# Substitutions in a minibinder against a HicB family protein

The target is a HicB family protein from Actinomycetota.

Target sequence: MKIFDVTASRSQGWWAIHANVPGASVWTQARRLDQVEATAREAISLALDTAQDSFELSIAPVVPEGIRHEVELARNTARLAAIAQTIATTLNQHAAVSLTAEGYTVRDAGYLMNLSSQRISQLVAEQRNRVEESTEASTTFESVVESLLAQLLSAADGLSDPSSQTGEPRQREEQVRRRTPTEKQRPSGKRRATAKNGPLTASA

Starting binder sequence: QDDREFGFPYEYDDDDDGYTRYVNDYTVGGFQFRVIVTFDDDDDDVRVIVIYDDDDDDNDDFAKSLFMFFLEPAIEALRQ

Backbone model:
Amino acid sequence: MKIFDVTASRSQGWWAIHANVPGASVWTQARRLDQVEATAREAISLALDTAQDSFELSIAPVVPEGIRHEVELARNTARLAAIAQTIATTLNQHAAVSLTAEGYTVRDAGYLMNLSSQRISQLVAEQRNRVEESTEASTTFESVVESLLAQLLSAADGLSDPSSQTGEPRQREEQVRRRTPTEKQRPSGKRRATAKNGPLTASA
Amino acid sequence: QDDREFGFPYEYDDDDDGYTRYVNDYTVGGFQFRVIVTFDDDDDDVRVIVIYDDDDDDNDDFAKSLFMFFLEPAIEALRQ
């Protein structure tokens, strides 16, 4: 099954769609990115005179680097927030257990932790059940928190230095570079491709 | 197949769907390309497809220029 590379470039309210296929260069357009695949598939089918389901497409929208970076930053920051929330929940459970073990009432522990007394009772019950079900103390609270903090710090390092990402220099496969159909030089530039007449009546 | 030579368009034969389609084949100086223009009468929209016969594949910029050359008049025709 052949796979054709399709690029889509934003231009004045349209997506300009381009594909190089055997024997032809195909250009068309769509208003939305979600229309690009179907539109390109029709155009390529017409260019090759083949069924639309006889090939696959690889759609590569062109996005300015700064916008792509902004999207990545937002996504990675959301991941950091999720990790931090897990840490906070773990710390709350441990603190609730420690306070009640020291003799604080659930109401006093809730005041200190800014949580309801119902939530304190729930956290203590969850910890008690976990201890009773497991005889293995090797997965301690401290080891869990340390692991989560390491994950958070690792993710945060990725955000604080995005321009010095050097950990993946050779993940680019050879197959990406083998699809440059215009590597040939331009010796055939002496053609008379310029139509002298209007576009609709090119006949003499 | 009815590929009329040199800019003789044939219309889409089913206009009950609100589409009008023009197909023109051009041969200029040994270069061949086809231009397909579809007007969606219900949505006031146009689609242009340019298929440039590219045995050398060093003419992508020329094919893009053909595409823009035909797209601009098609958009202007919608404003009429």

All structures and binding outcomes here are computed predictions, not measurements.

## D54E/F67H

The binder mutant D54E/F67H is predicted to be severely damaging. In the starting design, loop residue D54 shares a backbone hydrogen bond with target G23 and touches target A24, while helix residue F67 covers target W27, T28 and Q29. The mutant cannot be placed reliably, and either substitution could be responsible. The starting design remains the running best.

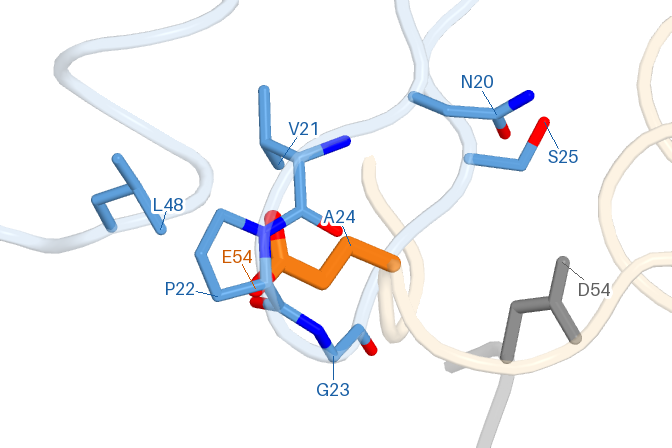
D54E near target G23 and A24, with the old side chain gray, the new one orange and target residues blue. Here and below, any dashes link polar atoms that lie close in one sampled model; some don't hold up in repeat predictions, and the text doesn't count them.

## V28A/D57P

V28A/D57P is predicted to be tolerated, with affinity about unchanged. Neither binder position, in the first strand and the helix respectively, holds a stable target contact before or after. The binder shifts and its D54 leaves target A24, at no evident cost. The pair is not kept.

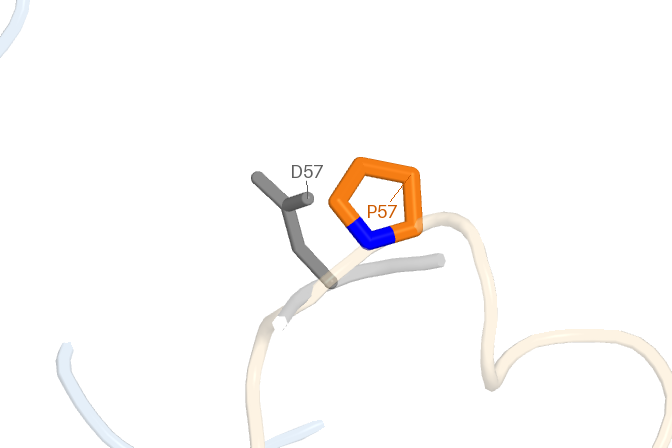
D57P, with no target residue close enough to draw.

## I51V/F70V

Predicted affinity decreases sharply with I51V/F70V. I51, on the binder's third strand, sits against target V26, L46 and A47, whereas helix residue F70 has no lasting target contact. Valine may underfill that hydrophobic patch, although F70V could also disturb the binder's fold. No dependable complex emerges, and both substitutions are dropped.

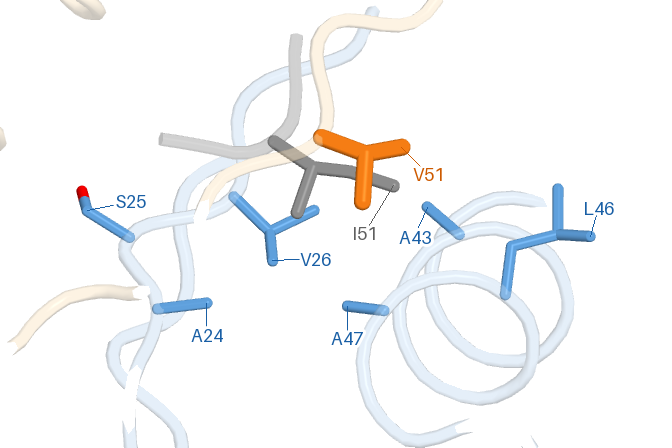
I51V beside target V26, L46 and A47.

## D53A/F67H

D53A/F67H is expected to enhance affinity and becomes the running best. Binder H67 retains the ring packing against target W27, T28 and Q29 and adds a hydrogen bond to Q29, which a phenylalanine side chain cannot supply. Loop position 53 only grazes target G23, before and after.

As the binder repositions, its Y52 gains hydrogen bonds to target H18 and W27, its D54 leaves target G23 and A24, and its R47 leaves target T39. Neither substitution earns sole credit, but the earlier failure of D54E/F67H now seems more likely to involve D54E.

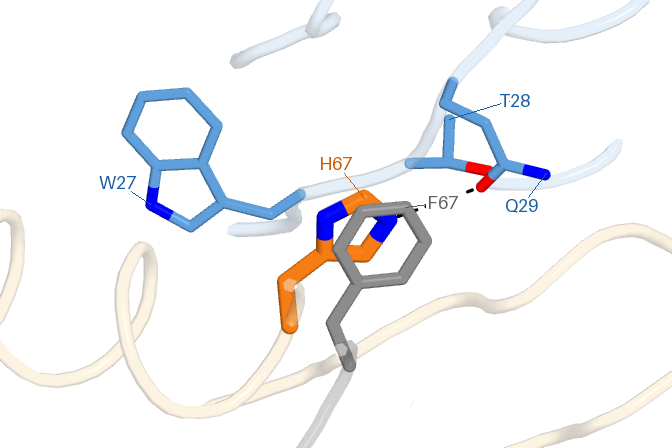
F67H beside target W27, T28 and Q29.

## I49T/D55N

I49T/D55N is expected to reduce affinity greatly and is set aside. Binder I49, on the third strand, rests against target T28 and A43. Threonine keeps both contacts and adds a hydrogen bond to T28, while loop position 55 stays disengaged. However, the binder shifts and its Y52 loses the hydrogen bonds to target H18 and W27. The new polar contact may not repay these losses and the reduced hydrophobic bulk.

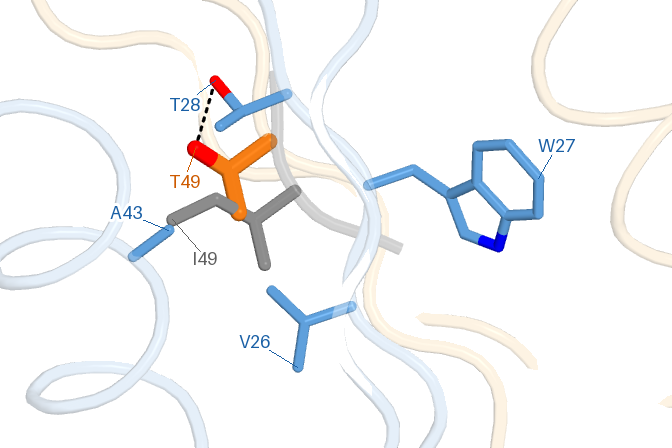
I49T next to target T28 and A43.

## R47E/D55E

With R47E/D55E, predicted affinity decreases steeply, so the running best stands. Binder R47, on the third strand, forms a salt bridge with target E42; binder D55 has no stable partner. The mutant has no reliable binding mode, plausibly because glutamate at 47 turns attraction into repulsion.

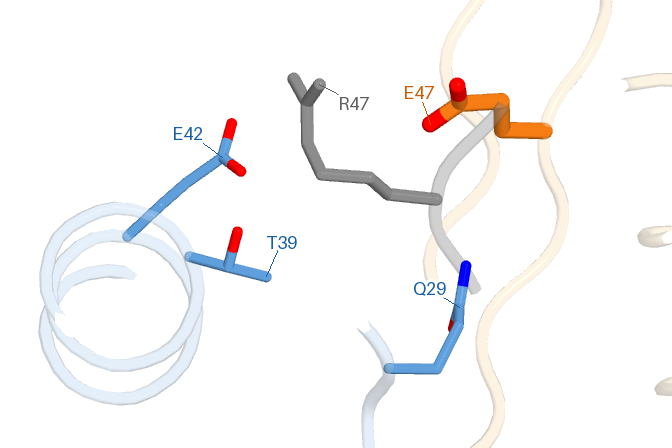
R47E near target Q29, T39 and E42.

## D56E/D60N

D56E/D60N is predicted to be highly damaging and is discarded. Binder helix residue D60 touches target H18 and makes a backbone hydrogen bond with target W27, while loop residue D56 makes no persistent contact. The mutant's placement is uncertain, and the contacts do not explain why such conservative changes cost so much.

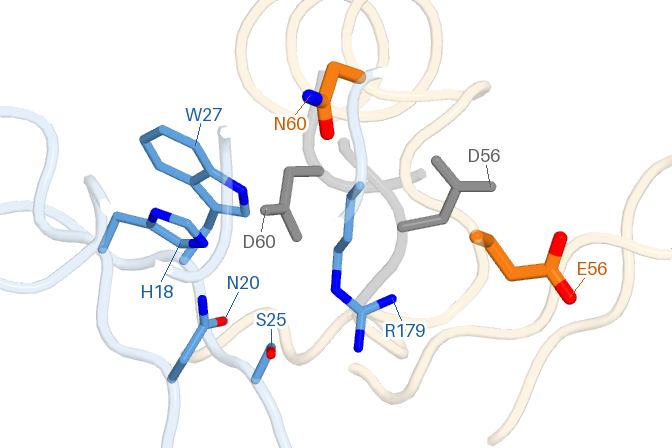
D60N and D56E with target H18, N20, S25 and W27.

## R47T/D57P

R47T/D57P is expected to reduce affinity substantially and is not retained. No trustworthy complex results. Because D57P is tolerated alongside V28A, suspicion falls on binder T47, which is short, neutral and unable to form the salt bridge with target E42.

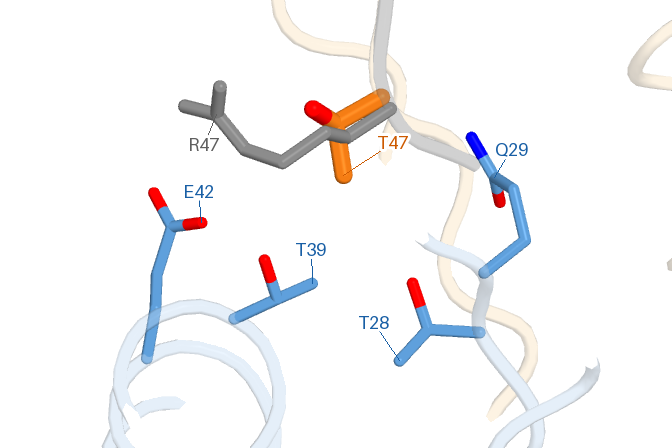
R47T with target Q29, T39 and E42.

## R47H/D57Q

Predicted affinity decreases markedly for R47H/D57Q, leaving the running best unchanged. Binder D57 has no stable target contact to lose. The mutant cannot be positioned with confidence, probably because histidine lacks the reach and dependable positive charge that arginine offers target E42.

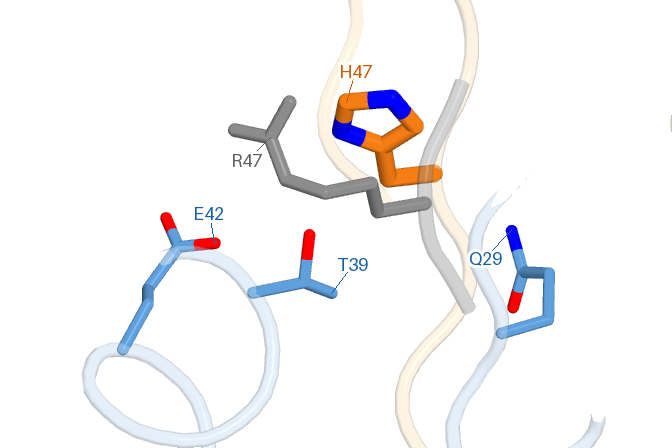
R47H beside target Q29, T39 and E42.

## D60R/M68F

D60R/M68F is predicted to be strongly advantageous and becomes the running best. Binder R60 preserves the contact with target H18 and the backbone hydrogen bond with target W27, and now also lies against W27. Arginine's long chain and flat cationic tip may suit these aromatic neighbors. Farther along the helix, F68 touches target Q12, whereas M68 touches target W14.

The binder also shifts, so that its D55 hydrogen-bonds to target N20 and meets target S25. Binder I49 loses contact with target T28, and binder Y52 loses its hydrogen bond to target W27. The two substitutions' contributions cannot be separated.

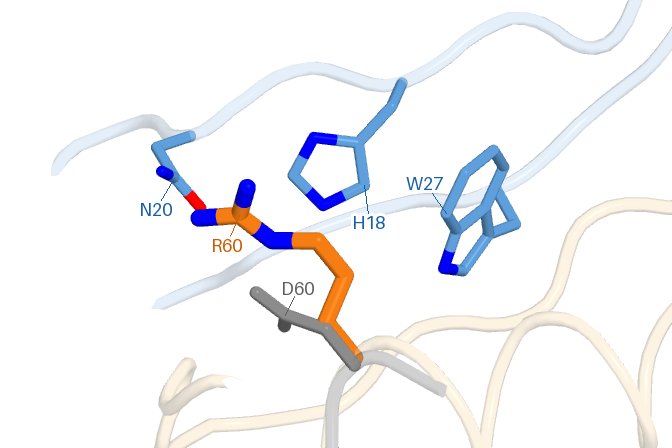
D60R near target H18, N20 and W27.

## Y52M/D55N

Y52M/D55N is expected to reduce affinity sharply and is dropped. On the binder's third strand, M52 maintains backbone pairing with target S25 but loses tyrosine's hydrogen bond to target H18 and its packing against target S25 and W27. Binder N55 trades the hydrogen bond to target N20 for one to the backbone of target V21. Losing the tyrosine ring and hydroxyl is a plausible cause, though both substitutions alter contacts.

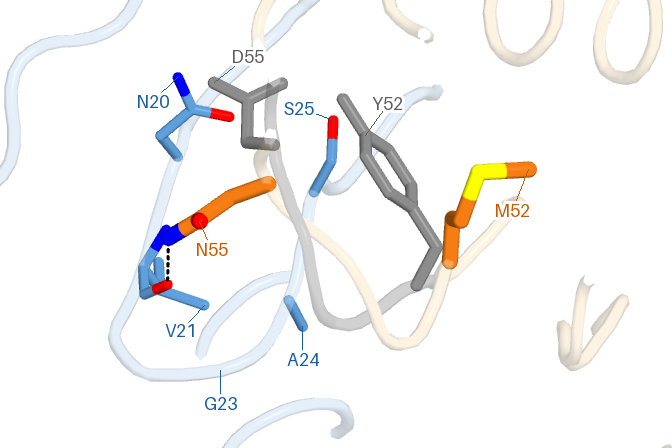
D55N and Y52M with target N20, V21, A24 and S25.

## F6P/A53F

F6P/A53F is predicted to be very damaging, and the running best holds. Binder loop position 6 has no stable target contact in either form, and F53 merely brushes target G23 and A24. In the shifted complex, binder Y52 and D55 lose their hydrogen bonds to target H18 and N20, respectively. The bulky ring may displace these neighbors, but an effect of proline on the fold is also possible.

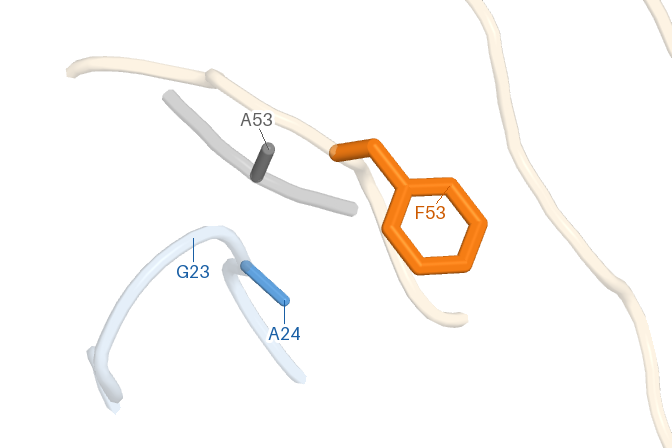
A53F next to target G23 and A24.

## V50L/Y52M

Predicted affinity decreases greatly with V50L/Y52M, which is not kept. Binder L50 keeps the third strand's backbone pairing with target W27 and adds packing against it. Binder M52 again holds only its backbone bond to target S25, and binder D55 and R60 lose their hydrogen bonds to target N20 and W27. The extra leucine contact apparently cannot compensate.

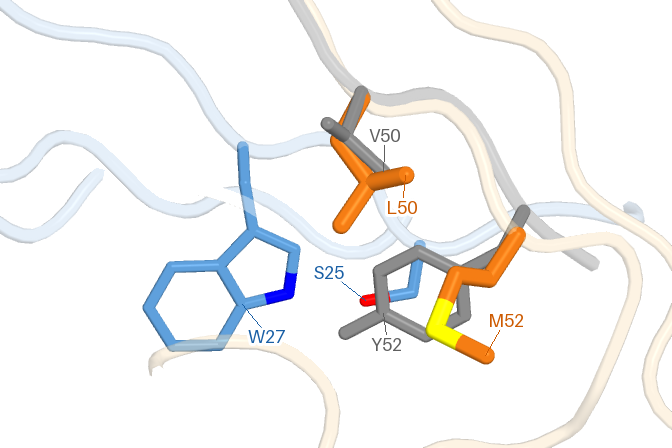
Y52M and V50L beside target S25 and W27.

## D44G/R47I

D44G/R47I is predicted to be severely damaging and is discarded. Binder D44 has no lasting target contact, and isoleucine at 47 cannot pair with the charge of target E42. The lack of a reliable complex fits the other R47 replacements, although glycine might also loosen the third strand.

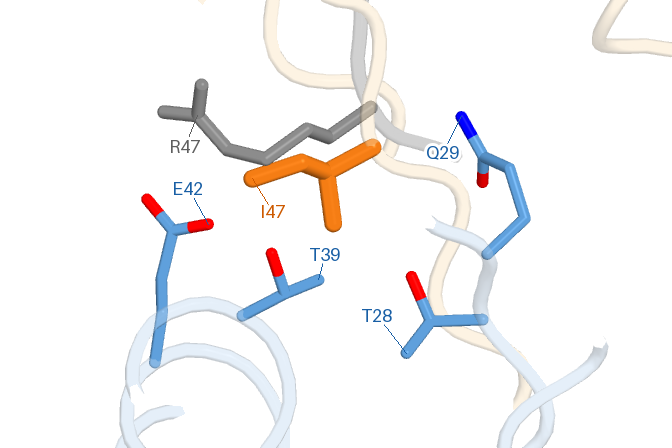
R47I near target Q29, T39 and E42.

## I49T/Y52M

I49T/Y52M is expected to reduce affinity by a wide margin and is not adopted. Binder T49 again hydrogen-bonds to target T28, while M52 gives up tyrosine's side-chain contacts with target H18, S25 and W27. Binder D55 also loses its bond to target N20. Both substitutions appear in other damaging pairs, so both may contribute.

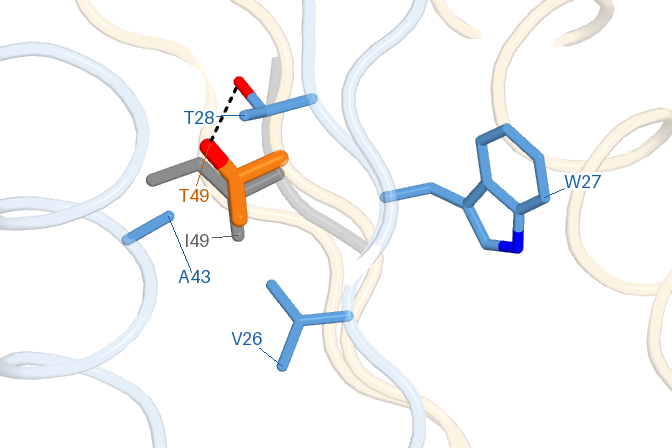
I49T with target V26, T28 and A43.

## The design with D53A/D60R/F67H/M68F

The best design overall carries D53A/D60R/F67H/M68F, and its predicted affinity is far above that of the start.

Final binder sequence: QDDREFGFPYEYDDDDDGYTRYVNDYTVGGFQFRVIVTFDDDDDDVRVIVIYADDDDDNRDFAKSLHFFFLEPAIEALRQ

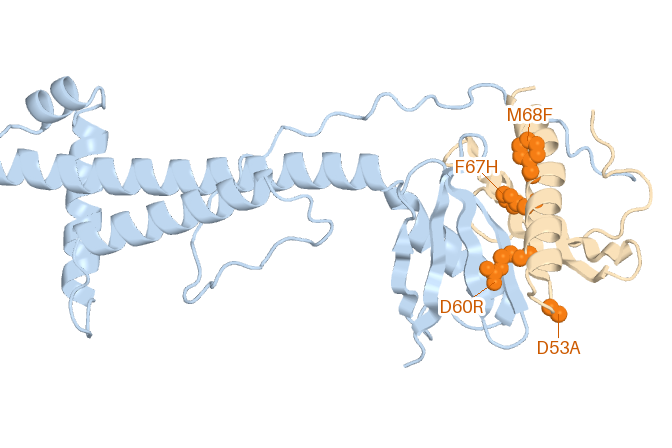
The final complex, with the target pale blue, the binder pale orange and the D53A/D60R/F67H/M68F side chains as orange spheres.

## What this target wants from a binder

The predictions favor a binder strand whose V46, V48, V50 and Y52 make backbone hydrogen bonds along target residues S25 to Q29. Side-chain preferences are inferred, since every mutant changes two positions. On that strand, the predictions favor arginine at 47, which joins binder R21 at target E42. They also favor hydrophobic isoleucines at 49 and 51, against target A43, V26 and A47, and tyrosine at 52 to reach target H18 and W27.

On the binder helix, the favored combination places R60 against target H18 and W27, a hydrogen-bonding H67 at target Q29, and F68 by target Q12, while binder L71 and I75 cover target W14. In the preceding loop, it has a small residue at 53 and an aspartate at 55 bonded to target N20.

The predictions argue against removing the charge at binder position 47, replacing Y52 with methionine, putting threonine at 49 or valine at 51, and crowding position 53. An added contact is not enough when the shifted binder gives up its hydrogen bonds to target H18 or N20.